The target is the thiamine biosynthesis protein ThiS from Natranaerobiales.

Target sequence: MKLKINGEIKEVHQSITVNKLLEDLQVKPEGKIIVINQEILQKDNWEEYQLCENDEIEIITMVGGG

Starting antibody Fv, with VH and VL each numbered sequentially: VH: QVQLVESGPEMRKPGESLKISCKTSGYNASLSTLAWVRQLPGKGLQWMGIIGLLLGRTRYHPSVQGHVTMSTDSSLTTAYLQWSSLKASDTGIYYCARIEPTPTPRGIIDSWGQGTLVTVSS VL: DIQLTQSPDSLAVSLGERATINCKSSQSLFSSDLQKNYLAWYQHKSGQPPKLLFFWASTRASGVSDRFSGSGSGTDFTLTIDNLQAEDVALYYCQHYYPTSRNFGQGTKLEIK

Modelled complex:
């Protein structure tokens, strides 16, 4: 299936989870905010949240004191 | 558990500005995605859009795009809905709501404010 | 954008009888990825915020009476209230929540006959 990740279209496995996506992209989960279709996904839900065809994902690194 | 407290009722004339608020409290309140939903006289519930409190990112329903502004404050616990110029047709009840960020159900509303009555008349 | 049309706009049903409310979507709400339908039902009583009844079309929310049931798939969905009680007098809404909007149906007013 196709996802839009930080503005770029990528081919991924069907029903991939957010956790598995980060692993496949070699993204460290620490300090990250995940936004799916303009909605923040809390970290407690990354393991079980299944992505769908054409989902728009933003992976944002929090910098500084936050 | 999340609590949503909306500002009190407002009365205005057409052409006036207004800013109403929805304050979130509870665990992880600043990570909330909030929605605005309105009920106009003689009409049903109408989706207006969403705002993420942490990043201030918005998505408007086309029916209100350009007419209202959604924002948040520096505390990351309060969402605002704002008009620069009210119309009589804006009279209604305005609910804030929280979108549940769980895997199942995806994107459902899990909490509601009590509603803010906005009356716009000459 | 996905539009929802409810029928009827209003209905009156005798106590103890069955009320049936239909919701039709302009597009399929079925997700092949999740094997679920992106449809919810809400009850809205005057002076209160809306109350969730069902999500995924047929999954009952916590605290909702067994007299209520949700069914349907794709574009056609039904809310059924058996053994109607006085407390069931309300407006009822279907809502979709995919992909990027959460539009409501126009609502159905349920009254006691």

All structures and binding outcomes here are computed predictions, not measurements.

The first variant combines VH p.Ile50Tyr and p.Arg57Val with VL p.Tyr38Val and p.Tyr98Arg. VH Ile50 lies against target Gln38 and Glu39, VH Arg57 forms a salt bridge with target Glu58, and both VL tyrosines graze the area around target Cys52. The variant ranks lower than the starting design. It cannot be placed reliably on the target, so losing the salt bridge is only a possible explanation.

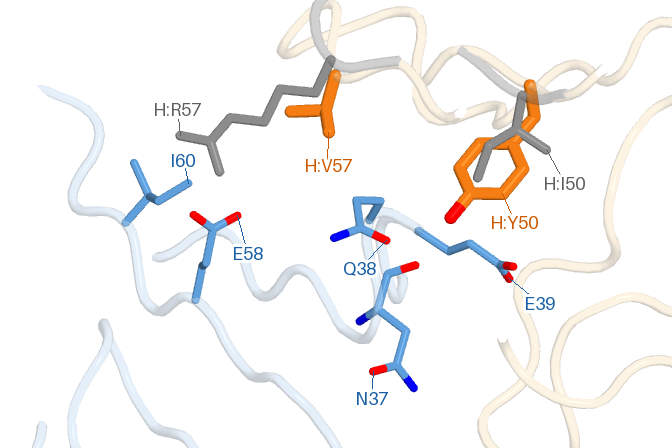
VH p.Arg57Val and p.Ile50Tyr overlaid on the earlier pose, with old side chains gray, new ones orange, and target residues including Gln38, Glu39 and Glu58 blue. Each close-up shows one of several predicted models, with close polar atoms joined by dashes; the text counts only contacts that most of the models share.

VH p.Pro101Ile replaces a CDR-H3 proline that rests on target Leu41 and Gln42 and hydrogen-bonds through its backbone to target Asn45. Predicted binding is greatly improved, and this becomes the running best. The isoleucine contacts target Glu39, Ile40 and Leu41, and VH Thr102 meets target Asn45, although VH Arg106 loses its salt bridge to target Asp55. Removing proline's backbone constraint may let the loop settle more favorably.

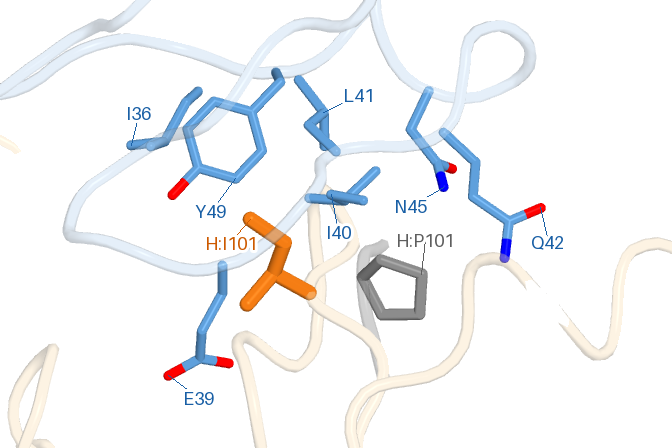
VH p.Pro101Ile beside target Glu39, Ile40, Leu41, Gln42 and Asn45.

VL p.Asp33Asn neutralizes a CDR-L1 residue that touches target Cys52 and makes backbone-mediated hydrogen bonds with target Gln50 and Glu53. The variant is predicted to bind more weakly and is dropped. Asparagine keeps the same contacts, so they do not explain the decline.

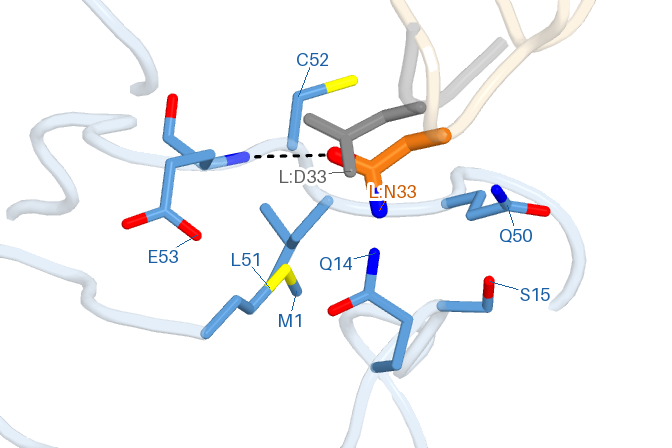
VL p.Asp33Asn with target Gln50, Cys52 and Glu53.

VH p.Gly52Thr adds a side chain at a CDR-H2 position with no consistent target contact. Predicted binding is essentially unchanged, and the running best stands. The threonine reaches target Ile40, and VH Leu55 gains target Ile40 and Ile60, but this extra packing brings no evident benefit.

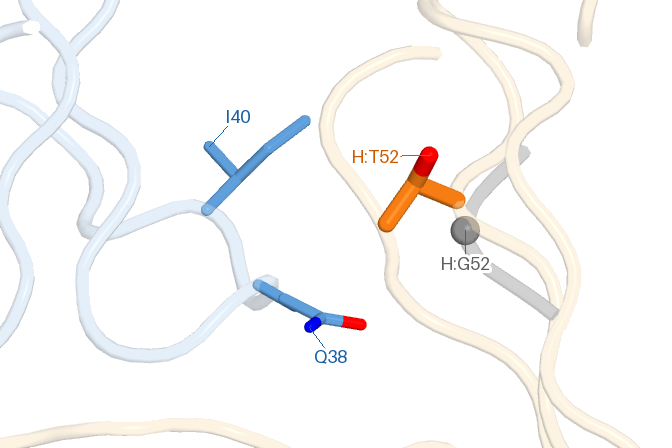
VH p.Gly52Thr near target Gln38 and Ile40.

In CDR-L3, VL p.Pro99Lys replaces a proline that only brushes target Asn37 and Glu39. The result is inferior by the score and is set aside. The lysine skims those residues and target Asn54 and Asp55 without forming a salt bridge, perhaps leaving its charge poorly compensated.

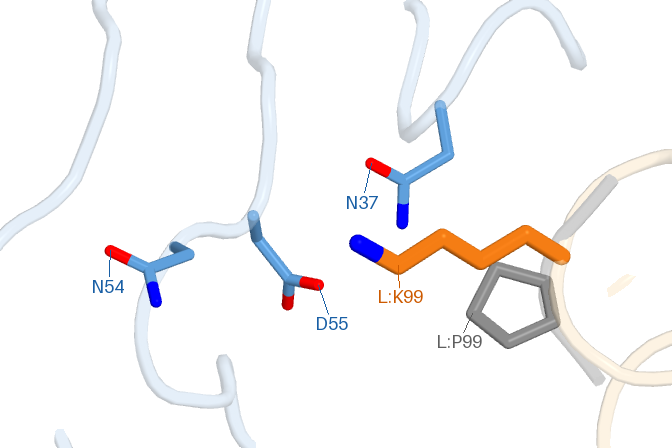
VL p.Pro99Lys with target Asn37, Asn54 and Asp55.

The next variant joins VL p.Pro99Lys and VH p.Gly52Thr with VH p.Ser30Pro and p.Thr104Ser. None of the three original VH residues holds a steady contact, and VL Pro99 lightly touches target Asn37 and Glu39. The combination ranks higher, and all four substitutions are carried forward. VL Lys99 now lies against target Asn37 and hydrogen-bonds to the backbone of target Asn54, while VH Leu55 meets target Ile40 and Ile60. VH Pro30 and Thr52 make only marginal contact, and VH Ser104 none that persists. A better-seated lysine may help, but no substitution can be credited individually.

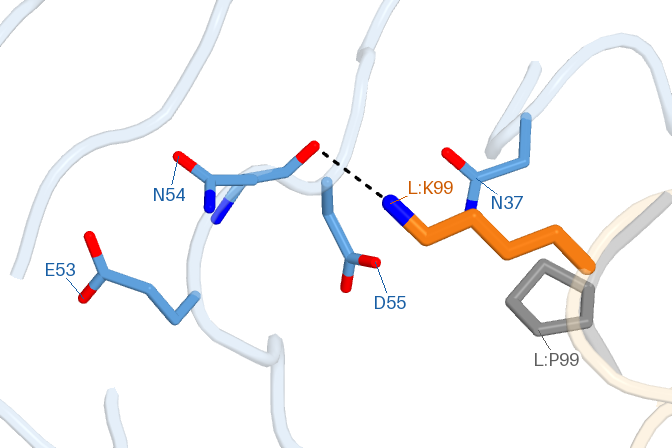
VL p.Pro99Lys among target Asn37, Glu53, Asn54 and Asp55.

VH p.Leu31Ile, p.Thr33Ser and p.Leu55Ile come together with VL p.Lys99Gly. On the target, the outgoing residues respectively contact Gln42, Glu39, the Ile40 and Ile60 pair, and Asn37 with Asn54. Predicted binding is reduced, so none is kept. VH Ile31 touches target Ile40 and Gln42, but VH Ser33 and Ile55 make only glancing contact, and VL Gly99 disengages. Shortened or differently branched side chains probably fill these sites less well.

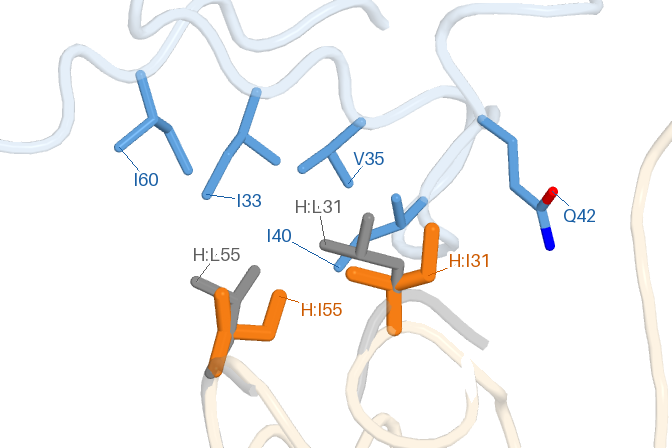
VH p.Leu55Ile and p.Leu31Ile with target Val35, Ile40, Gln42 and Ile60.

VH p.Ile101Arg puts a positive charge where isoleucine now rests on target Glu39 and bonds through its backbone to target Asn45. This variant is predicted to bind worse, and isoleucine stays. The arginine pairs with target Glu39, hydrogen-bonds to target Tyr49 and presses against target Ile36 and Leu41. The cost of burying a large charged group among partly nonpolar neighbors may outweigh these added contacts.

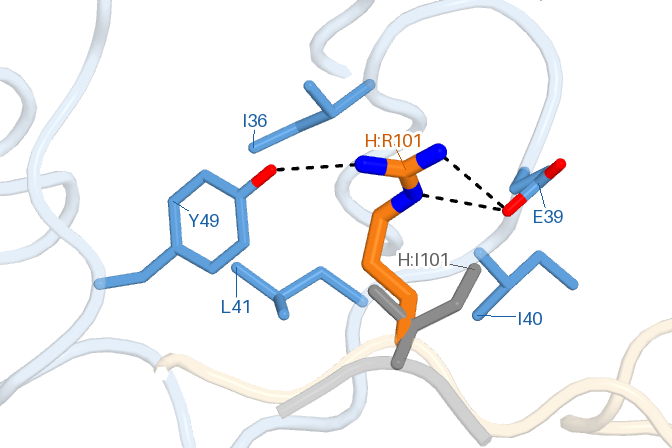
VH p.Ile101Arg among target Ile36, Glu39, Leu41 and Tyr49.

VL p.Asp33Asn returns alongside VL p.Tyr38Phe and VH p.Ile109Met. VL Asp33 engages target Gln50, Cys52 and Glu53, VL Tyr38 grazes target Cys52, and VH Ile109 has no stable contact. The variant is predicted to bind more tightly and becomes the running best. VL Asn33 now touches target Met1 and Gln14 and hydrogen-bonds to the target backbone at Gln14, Leu51 and Glu53. VL Phe38 sits against target Cys52, while VH Met109 stays out of contact. New salt bridges join VH Arg59 to target Glu39 and VL Lys99 to target Asp55. Unlike aspartate's side chain, an amide can donate hydrogen bonds to backbone carbonyls, but since asparagine alone ranks lower in the earlier background, any benefit seems to depend on the other changes.

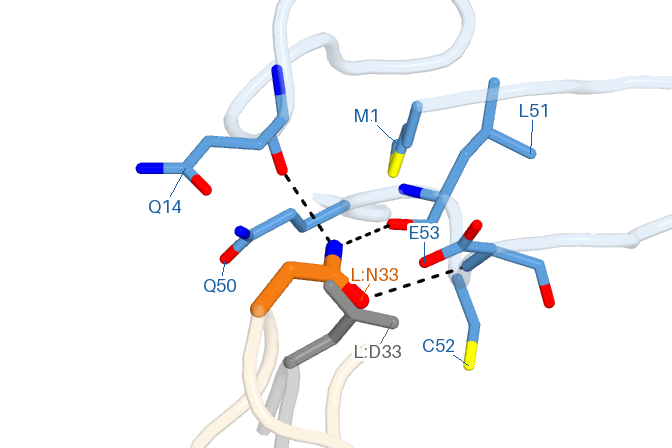
VL p.Asp33Asn with target Met1, Gln14, Leu51 and Glu53.

Another variant carries VH p.Asn28Asp and p.Leu54Arg with VL p.Tyr98Arg and p.Thr100Ser. VH Leu54 lies on target Ile40, and VL Thr100 on target Asn37 and Gln38; VH Asn28 and VL Tyr98 merely brush target Gln42 and Glu53, respectively. It ranks far lower and is discarded. VH Arg54 only skims target Ile33, Ile40 and Met62, VL Ser100 loses steady contact, and the other two positions remain peripheral. A charge facing a hydrophobic patch and the loss of threonine's methyl group are both plausible causes.

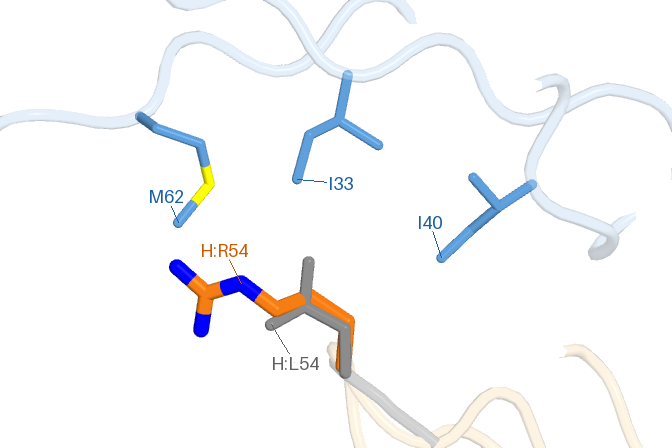
VH p.Leu54Arg near target Ile33, Ile40 and Met62.

VH p.Thr33Arg, p.Ile99Phe and p.Ile101Thr alter three residues around target Glu39. VH Thr33 rests on it, VH Ile99 grazes it, and VH Ile101 contacts it along with target Leu41 and Tyr49. Predicted binding is sharply reduced, and the running best is retained. No dependable binding geometry emerges, so crowding by the larger arginine and phenylalanine remains a conjecture.

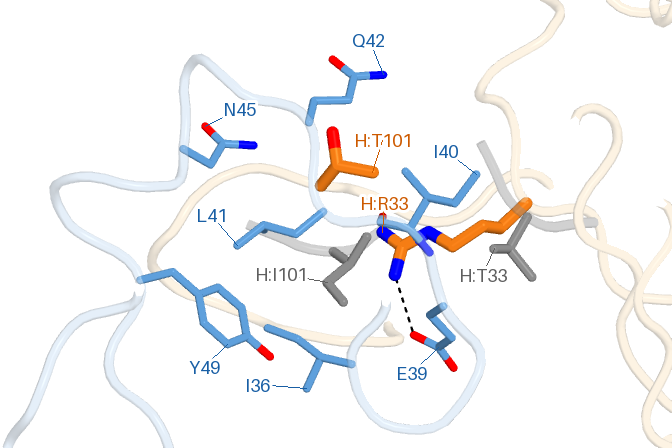
VH p.Ile101Thr and p.Thr33Arg with target Glu39, Ile40, Leu41 and Tyr49.

VH p.Ile101Thr is next combined with VH p.Leu54Val, VH p.Arg57Lys and VL p.Tyr98Leu. Beforehand, VH Ile101 spans target Glu39, Leu41 and Tyr49, VH Leu54 covers target Ile40, VH Arg57 pairs with target Glu58, and VL Tyr98 just reaches target Glu53. The variant is far inferior by the score and is not kept. VH Lys57 preserves the salt bridge, and VH Thr101 touches target Leu41 and bonds to the backbone of target Ile40. However, VH Val54 scarcely reaches the hydrophobic patch, VL Leu98 has no lasting contact, and VH Arg59 loses its bridge to target Glu39. Thinner packing at several sites may be responsible.

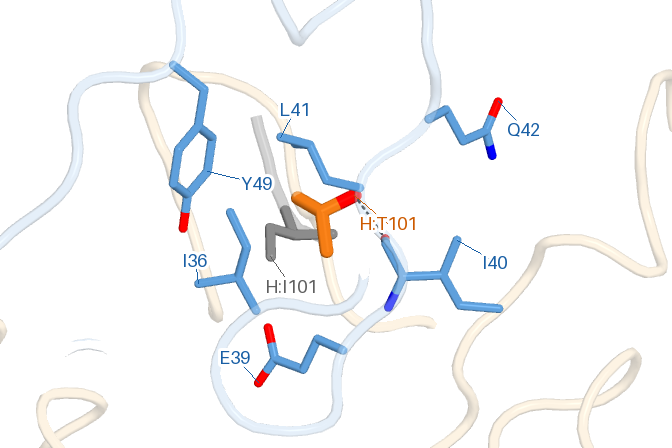
VH p.Ile101Thr beside target Glu39, Ile40, Leu41 and Tyr49.

VH p.Thr102Ser accompanies VL p.Asn33Gly and p.Thr100Ser. VH Thr102 lightly touches target Asn45 and Tyr49, VL Asn33 bonds to target Gln14, Gln50, Leu51 and Glu53, and VL Thr100 meets target Asn37 and Gln38. This set is predicted to bind much more weakly and is dropped. VL Gly33 only grazes target Ser15, VL Ser100 retains just target Asn37, and VH Ser102 stays marginal. VL Phe38 also loses its packing against target Cys52. Dismantling the CDR-L1 network is a likely contributor, though it is not tested alone.

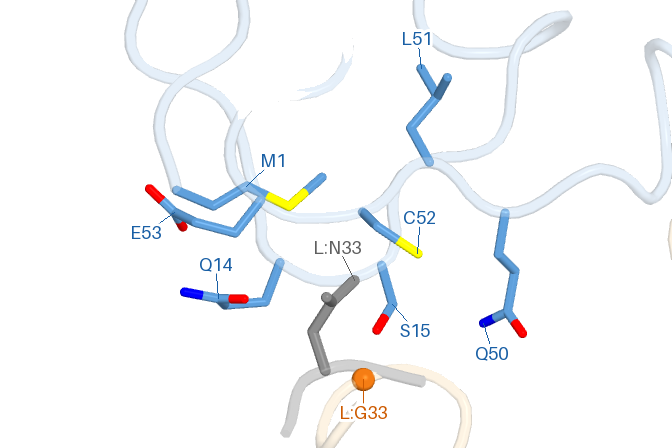
VL p.Asn33Gly with target Gln14, Ser15, Gln50, Leu51 and Glu53.

VH p.Leu31Ile, p.Thr52Phe and p.Pro103Ala change all three VH loops. VH Leu31 rests on target Gln42, VH Thr52 skims target Gln38 through Ile40, and VH Pro103 fits against target Asn45, Glu48 and Tyr49. The variant ranks far below the running best, which stands. VH Phe52 gains packing with target Gln38 and Glu39, but VH Ile31 disengages and VH Ala103 keeps only target Glu48. The lost proline surface may matter, as may the bulky phenylalanine disturbing its neighbors.

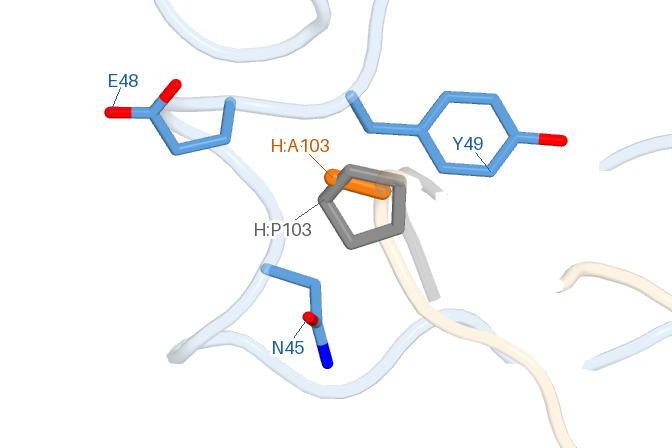
VH p.Pro103Ala beside target Asn45, Glu48 and Tyr49.

VH p.Ile101Asn places a polar amide where isoleucine contacts target Glu39, Leu41 and Tyr49. Predicted binding is about the same, and isoleucine is retained. The asparagine touches this area only lightly, while VH Thr102 gains packing against target Asn45. This tolerance suggests that the earlier gain here owes more to removing proline than to adding hydrophobic surface.

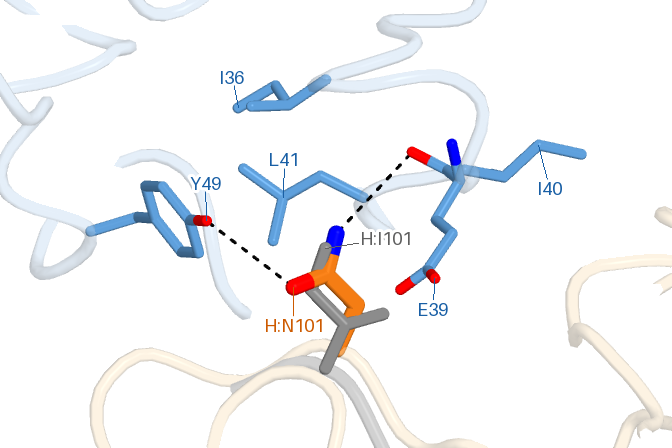
VH p.Ile101Asn among target Ile36, Glu39, Leu41 and Tyr49.

The overall best design ranks far higher than the start and has a confidently predicted interface. It carries VH p.Ser30Pro, p.Gly52Thr, p.Pro101Ile, p.Thr104Ser and p.Ile109Met, with VL p.Asp33Asn, p.Tyr38Phe and p.Pro99Lys.

Its sequence is: VH: QVQLVESGPEMRKPGESLKISCKTSGYNAPLSTLAWVRQLPGKGLQWMGIITLLLGRTRYHPSVQGHVTMSTDSSLTTAYLQWSSLKASDTGIYYCARIEITPSPRGIMDSWGQGTLVTVSS VL: DIQLTQSPDSLAVSLGERATINCKSSQSLFSSNLQKNFLAWYQHKSGQPPKLLFFWASTRASGVSDRFSGSGSGTDFTLTIDNLQAEDVALYYCQHYYKTSRNFGQGTKLEIK

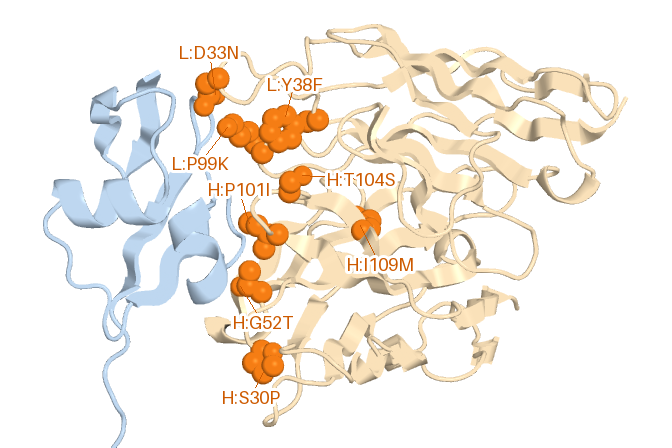
The whole final complex, with the target pale blue, the binder pale orange and side chains that differ from the start as orange spheres.

The predictions favor isoleucine over proline at VH 101, facing target Glu39, Leu41 and Tyr49; this is the only gain isolated to one substitution. Asparagine serves about as well there, whereas arginine ranks lower despite its added contacts. Nonpolar side chains supply much of the remaining VH packing: Leu54 and Leu55 on target Ile40, VH Leu31 on target Gln42, and VH Pro103 on target Asn45, Glu48 and Tyr49.

The favored design meets the target's acidic residues with positive charges: VH Arg57 for target Glu58, VH Arg59 and VL Arg102 for target Glu39, and VL Lys99 for target Asp55. It also offers an amide at VL 33 to the target backbone, phenylalanine at VL 38 to target Cys52, and threonine at VL 100 to target Asn37 and Gln38. VL Asn33 and Lys99 are favored only in combination, so they are best kept with their accompanying substitutions.

The predictions disfavor variants that shrink VL 33, VL 99, VL 100 or VH 103, shorten or charge VH 54, or add bulk around target Glu39 at VH 33, 50, 52 or 99. These cautions come from combined substitutions, so the cost of each one remains uncertain.